Client: The target is acyl-CoA thioesterase from Microtetraspora.

Target sequence: MDEYAVPIDVRFHDIDGQGHLNSAVYHSYAEHARWCHLRSLGVLPEDLRAGGVGPVLLESTIRYHREVRAGQTIRTTVAYEWAEPHRRTFVLRQAFLSEDGTLAAEMESVCGLLDLRSRTLIPDPRAYLAGLSPAAHDAFGPLDALGALGVAAGDGGAG

Starting minibinder: MKLIVVVTRYPDGVLEHRIRLANPSEANEDPDVDDPFPQRLIASIAELVKEAFPELEDPDHPGTGVYTLDVDPELGPEGITVVDQTLTN

Backbone model:
């Protein structure tokens, strides 16, 4: 799998009374991985704050498949699922994988970007994030106009 | 703020927690947080769910429960109040 992922060592403090990873801790792992991903794209929390924008969560879904125990390393993935360009929300999909690749849990978060001054969601969050750095543009930017239209660009041949 | 929590035990034994703002426009009114969703209360909310739908703790008993919660995040777990709990139709 070539998806961005962050390895996180499971601490004994993260384990509930039944020996399972606490659900709140999954949320913490997810948030950490999301910021690690943005940092790897040259986007820091300060950059969003300077633009007057804050990420917001509207819905969180988590599905638990298997136990996770202290001493294990969990790889937390980050994948963005973009809606239509006029949509104000997007989905973050994150998997929590054991060292052997087994799915321990999965999370789906419905998110938006809040304009902190107007207190409304940014209308095109994909375009906003893509504009924050060259790496963010490569990761989130739309397909070029010819690819997006689905129309052959004549002989736009391989270079 | 009001949250809607849906807990589903699927026939294959998977447990799902879905937590959302009952009114999405409330995300626009939380002035100082990048994420108005009260993530640090998730464990407390999960414990409330165990109390309301104890049968869903058994992987062999599929089912769905719905909570509506009123949450004052400044009060922590003490600020969580069950407003309504119903079966999903």
């Amino acid at each position: 799998m070539d998806e961005y992922a962050v390895p996180i060592d499971v601490r004994f403090h993260d384990i509930d009374g039944q020996g399972h990873l606490n659900s709140a801790v999954y949320h913490s792992y997810a948030e950490h991985a999301r910021w690690c991903h943005l940092r790897s794209l040259g986007v820091l929390p300060e950059d969003l704050r300077a633009g007057g924008v804050g990420p917001v969560l509207l819905e969180s879904t988590i599905r638990y498949h298997r136990e996770v125990r202290a001493g294990q390393t969990i790889r937390t993935t980050v994948a963005y699922e973009w809606a239509e360009p006029h949509r104000r929300t997007f989905v973050l999909r994150q998997a929590f994988l054991s060292e052997d690749g087994t799915l321990a849990a999965e999370m789906e978060s419905v998110c938006g970007l809040l304009d902190l001054r107007s207190r409304t969601l940014i209308p095109d969050p994909r375009a906003y994030l893509a504009g924050l750095s060259p790496a963010a543009h490569d990761a989130f930017g739309p397909l070029d106009a010819l690819g997006a239209l689905g129309v052959a660009a004549g002989d736009g041949g391989a270079g | 703020m009001k949250l809607i929590v849906v807990v589903t035990r699927y026939p294959d034994g998977v447990l799902e927690h879905r937590i959302r703002l009952a009114n999405p426009s409330e995300a626009n009114e939380d002035p100082d947080v990048d994420d108005p969703f009260p993530q640090r209360l998730i464990a407390s909310i999960a414990e409330l769910v165990k109390e309301a739908f104890p049968e869903l703790e058994d992987p062999d008993h599929p089912g769905t429960g719905v909570y509506t919660l009123d949450v004052d995040p400044e009060l922590g777990p003490e600020g969580i109040t069950v407003v309504d709990q119903t079966l999903t139709n």

Consultant: All structures and binding effects here are computed predictions, not experimental measurements.

Client: The first candidate changes the binder's E to K at position 16. This strand residue touches target T61 and forms a salt bridge with R63.

Consultant: That is a predicted loss. The pose shifts, and K16 pairs with target E59 instead. An acid facing R63 probably suits this strand better.

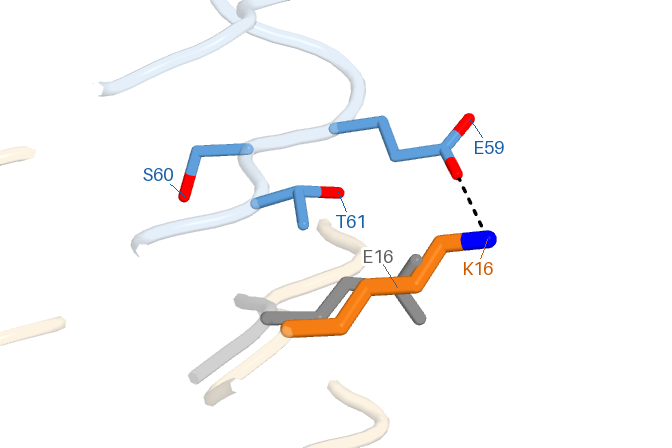
E to K at position 16 near target E59, S60 and T61, with the old side chain gray, the new orange and the target's blue. These views use one predicted model apiece and draw its polar contacts as dashes; a bond that most other predictions lack is treated as absent in the text.

Client: What about R to F at position 20, which lies against target E59?

Consultant: The score is essentially unchanged. F20 also rests on E59, suggesting the positive charge is dispensable.

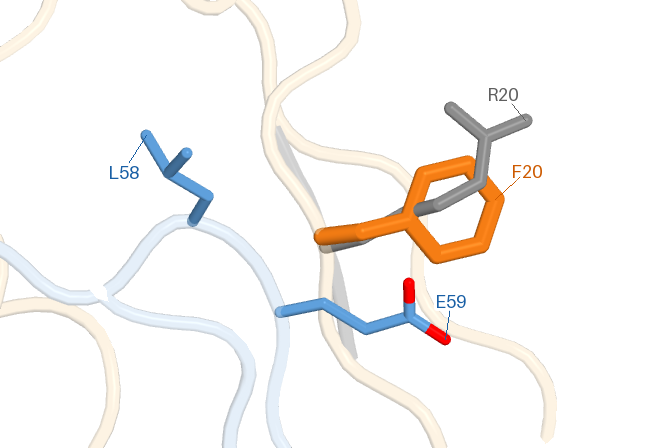
R to F at position 20, beside target L58 and E59.

Client: And R to E at position 20, with A to K at position 46, a helix residue grazing target S23?

Consultant: This brings a large predicted loss. K46 meets target S23, but E20 sits near E59, and the pose shifts, losing contacts with target V56 and S60. Repulsion between the acids is plausible, though neither edit is isolated.

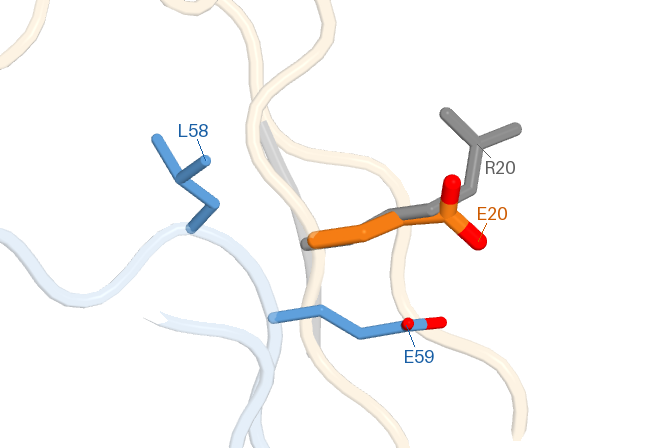
R to E at position 20, beside target L58 and E59.

Client: Suppose that neighbor of target E59 changes from R to M at position 20.

Consultant: It ties with the reference, still the starting design. M20 keeps the contact, so uncharged side chains again seem acceptable.

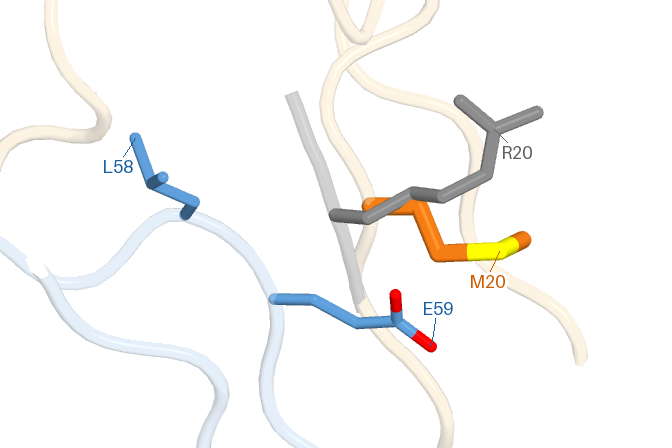
R to M at position 20, beside target L58 and E59.

Client: How does P to W at position 31 fare? This loop proline only brushes target R119.

Consultant: It is computed to be neutral. W31 reaches target V56, while binder F37 leaves target S60, possibly an even exchange.

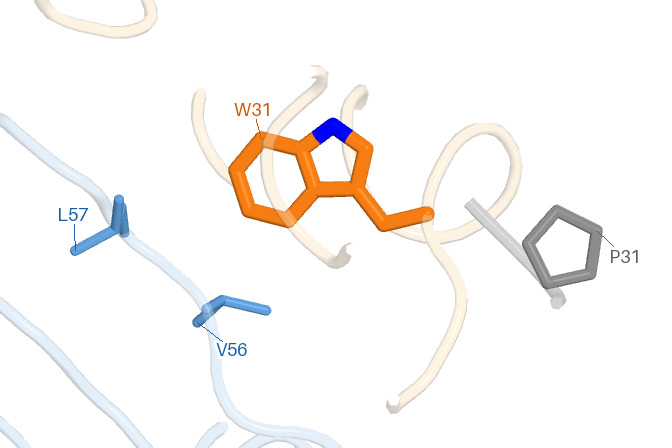
P to W at position 31, near target V56 and L57.

Client: And D to N at position 34, which skims target G54 and P55?

Consultant: No real change is predicted. N34 only grazes target R119, probably too lightly to matter.

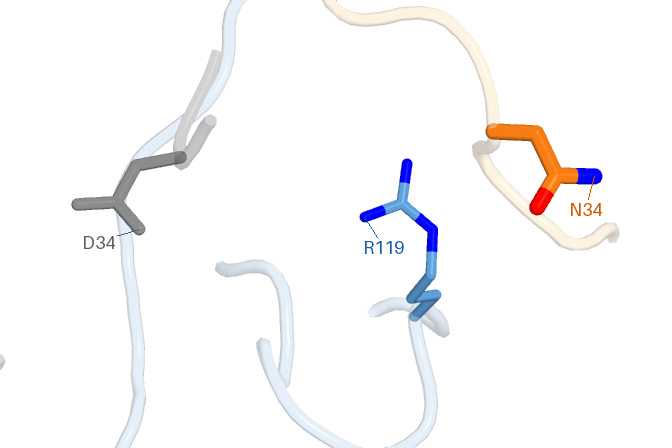
D to N at position 34, near target R119.

Client: Take L to R at position 21 with F to Y at position 37. L21 rests on target L58 and pairs with its backbone; F37 touches target L57 and S60.

Consultant: The candidate scores level with the reference. R21 loses the backbone bond, while Y37 lies along target L57, L58 and E59 and hydrogen-bonds to S60. The effects may cancel.

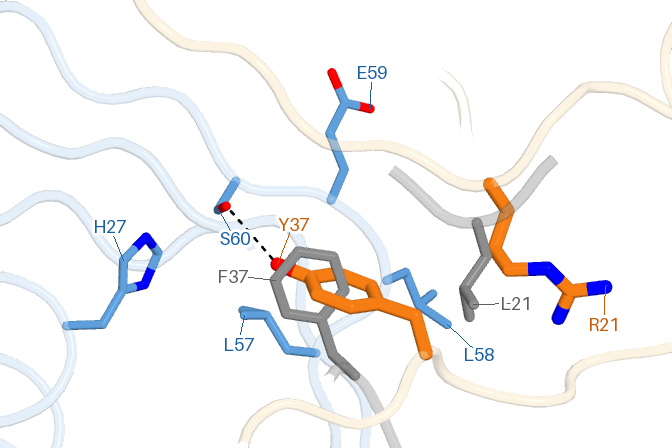
L to R at position 21 and F to Y at position 37, with target H27 and L57 through S60.

Client: What of V to Y at position 14 with I to Y at position 19? V14 contacts target H65, and I19 pairs backbones with target S60.

Consultant: Together they are inferior by the score. Y19 keeps its bond and reaches target H27, but Y14 hardly meets H65. The ring may fit poorly at 14, though either edit could be responsible.

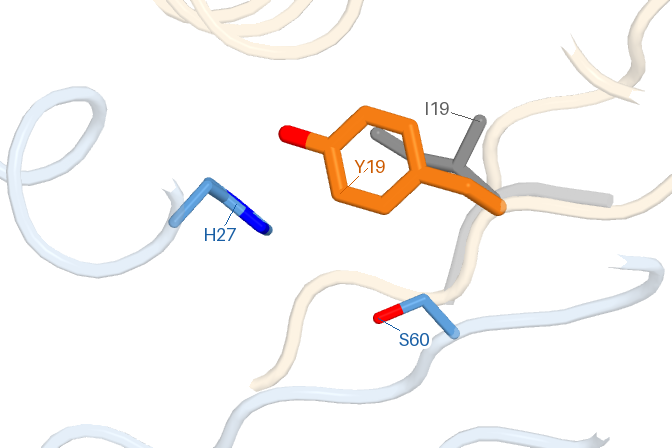
I to Y at position 19, with target H27 and S60.

Client: Consider D to R at position 32, a loop residue without lasting target contact.

Consultant: It is a predicted gain and becomes the reference. R32 has no stable contact either, but the backbone of binder V33 now hydrogen-bonds to target R119. The benefit may be indirect, through the loop's shape.

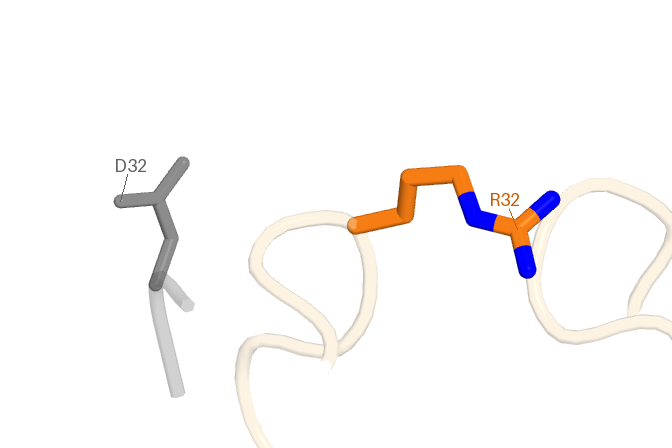
D to R at position 32, with no target residue close enough to show.

Client: On that reference, what does A to T at position 43 do? The alanine just grazes target A24.

Consultant: The score stays about the same. T43 settles against A24, apparently adding too little to count.

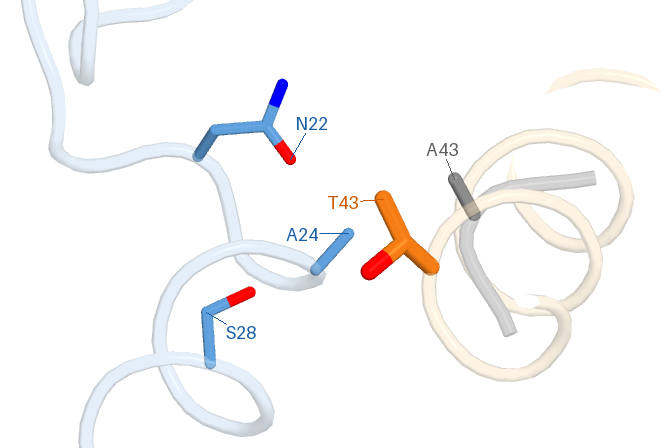
A to T at position 43, near target N22, A24 and S28.

Client: How about P to F at position 24 with V to L at position 33? P24 brushes target L58, and V33 has that bond to R119.

Consultant: The pair is superior by the score, and both carry forward. F24 contacts target L58, T89 and L121; L33 covers target V56 and L58 and pairs backbones with R119. Binder E26 gains a salt bridge to target R87, although binder N28 loses contacts. Better coverage of a hydrophobic patch is the likely reason, but the credit cannot be divided.

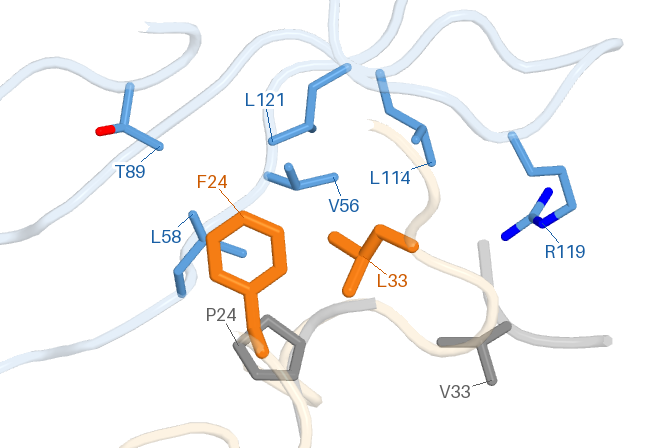
P to F at position 24 and V to L at position 33, with target V56, L58, T89, R119 and L121.

Client: Then L to P at position 33, replacing the leucine that meets target V56, L58 and R119?

Consultant: That is computed to be unfavorable. Only a faint contact with R119 survives. Proline lacks a backbone NH and leucine's reach, which probably costs both the bond and the packing.

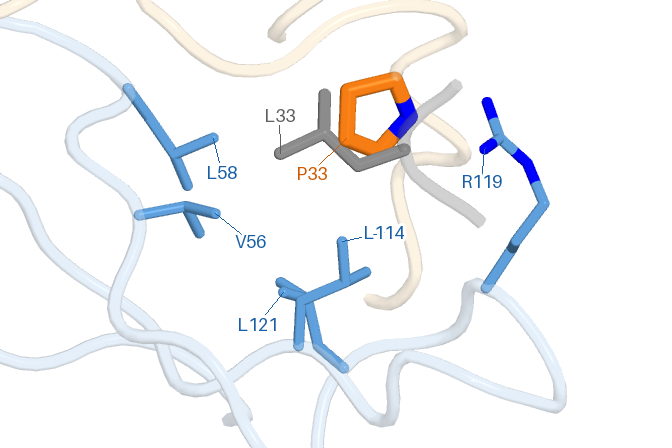
L to P at position 33, near target V56, L58 and R119.

Client: And D to G at position 34 with E to K at position 47? The D34 backbone now bonds to target R119; E47 has no persistent partner on the target.

Consultant: A predicted loss follows. K47 remains unengaged, while binder positions 32 to 34 lose their hydrogen bonds to target S118 and R119. Glycine may loosen the loop, though the charge reversal could contribute.

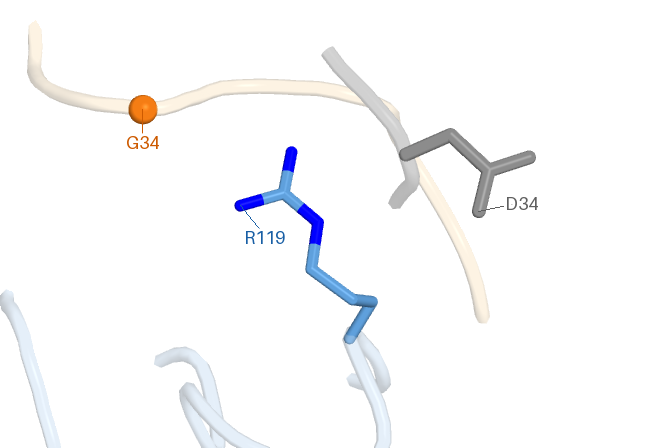
D to G at position 34, near target R119.

Client: What about I to H at position 19 with L to D at position 33? I19 pairs with target S60, and L33 meets target V56, L58 and R119.

Consultant: By the score, this candidate is inferior. H19 retains the backbone bond, but D33 disengages. A charge probably suits that hydrophobic patch poorly, although a cost from H19 cannot be excluded.

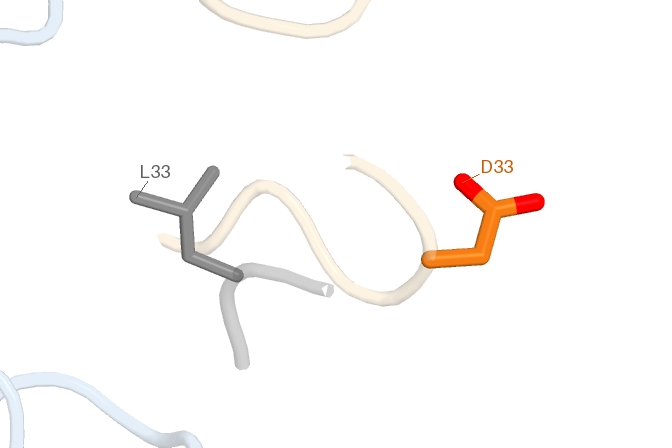
L to D at position 33, with no target residue close enough to show.

Client: Suppose we take A to L at position 46, where alanine scarcely reaches target S23.

Consultant: This edit is computed to be favorable and joins the reference. L46 rests against target S23 and A24, and binder H17 gains a hydrogen bond to target Y64. The larger nonpolar side chain likely fills space between the helices.

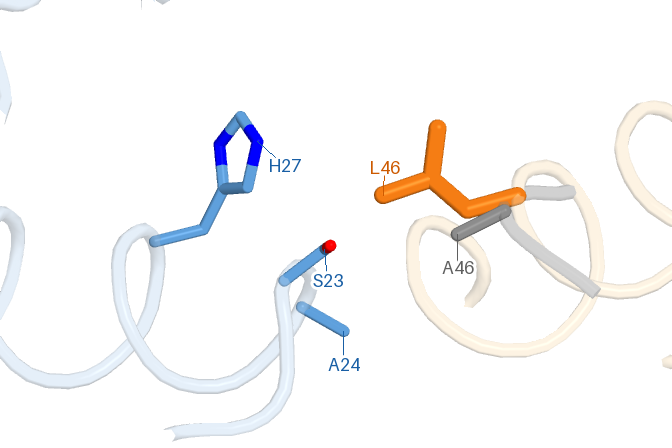
A to L at position 46, with target S23, A24 and H27.

Client: And L to V at position 33 with F to I at position 37? L33 meets target V56, L58 and R119; F37 lies along target L57 through E59.

Consultant: They are computed to be neutral. V33 keeps the bond to target R119 and touches L58 and L121. I37 preserves the ring's contacts and adds a backbone bond with target L57. Other hydrophobic shapes appear to serve here.

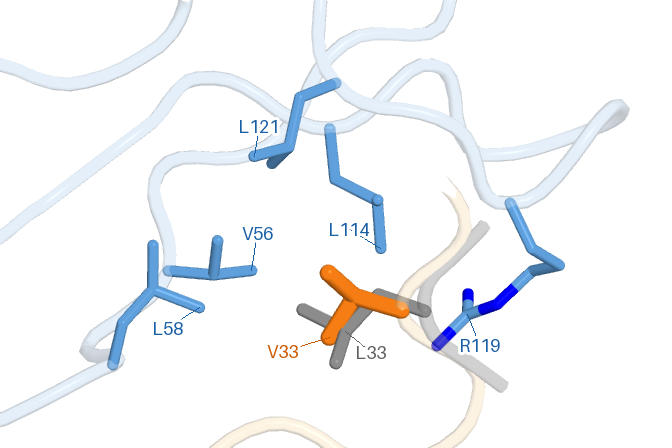
L to V at position 33, near target V56, L58, R119 and L121.

Client: What about V to Q at position 14 with F to N at position 37? V14 touches target R63 and H65, and F37 covers target L57 through E59.

Consultant: The result is a predicted loss. Q14 hydrogen-bonds to target H65, but N37 comes away and the pose shifts. Lost hydrophobic packing at 37 is a plausible cause, though the edits are not separated.

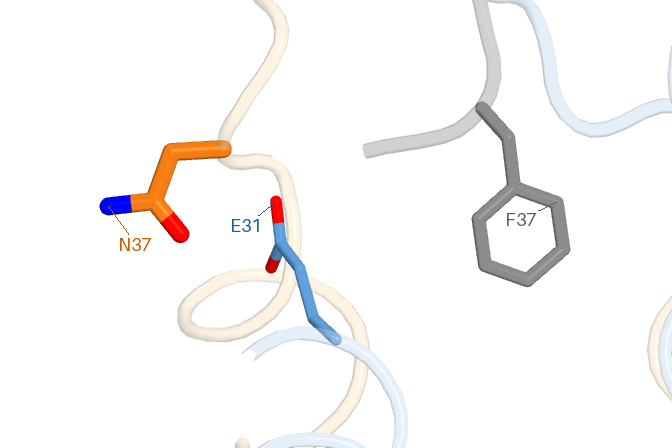
F to N at position 37, near target E31.

Client: Which candidate is best overall?

Consultant: The one carrying D to R at position 32, P to F at position 24, V to L at position 33 and A to L at position 46. It shows a large predicted gain over the start, with a confidently modelled interface.

Its sequence: MKLIVVVTRYPDGVLEHRIRLANFSEANEDPRLDDPFPQRLIASILELVKEAFPELEDPDHPGTGVYTLDVDPELGPEGITVVDQTLTN

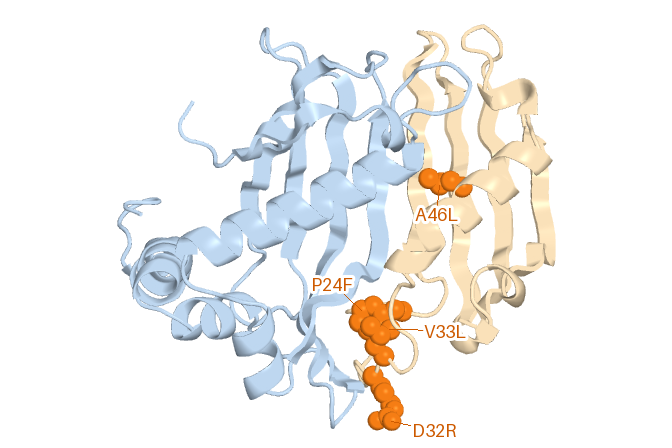
The whole complex, with the target pale blue, the binder pale orange and side chains differing from the start as orange spheres.

Client: So what does this target want from a binder?

Consultant: The predictions favor a strand whose positions 15, 17, 19 and 21 pair backbones with target Y64, I62, S60 and L58. Complementary charges accompany it: binder E16 faces target R63, and binder R18 faces target E59.

They also favor hydrophobic side chains at binder positions 24, 33 and 37, over target V56, L57, L58 and L121, and leucine at 46 against target S23 and A24. Arginine is preferred to aspartate at 32, in a loop whose backbone bonds to target R119. Binder position 20 tolerates R, F or M.

Avoid lysine at 16 and proline at 33. On the less direct evidence of paired edits, be wary of acids at 20 or 33, tyrosine at 14, glycine at 34 and a small polar residue at 37.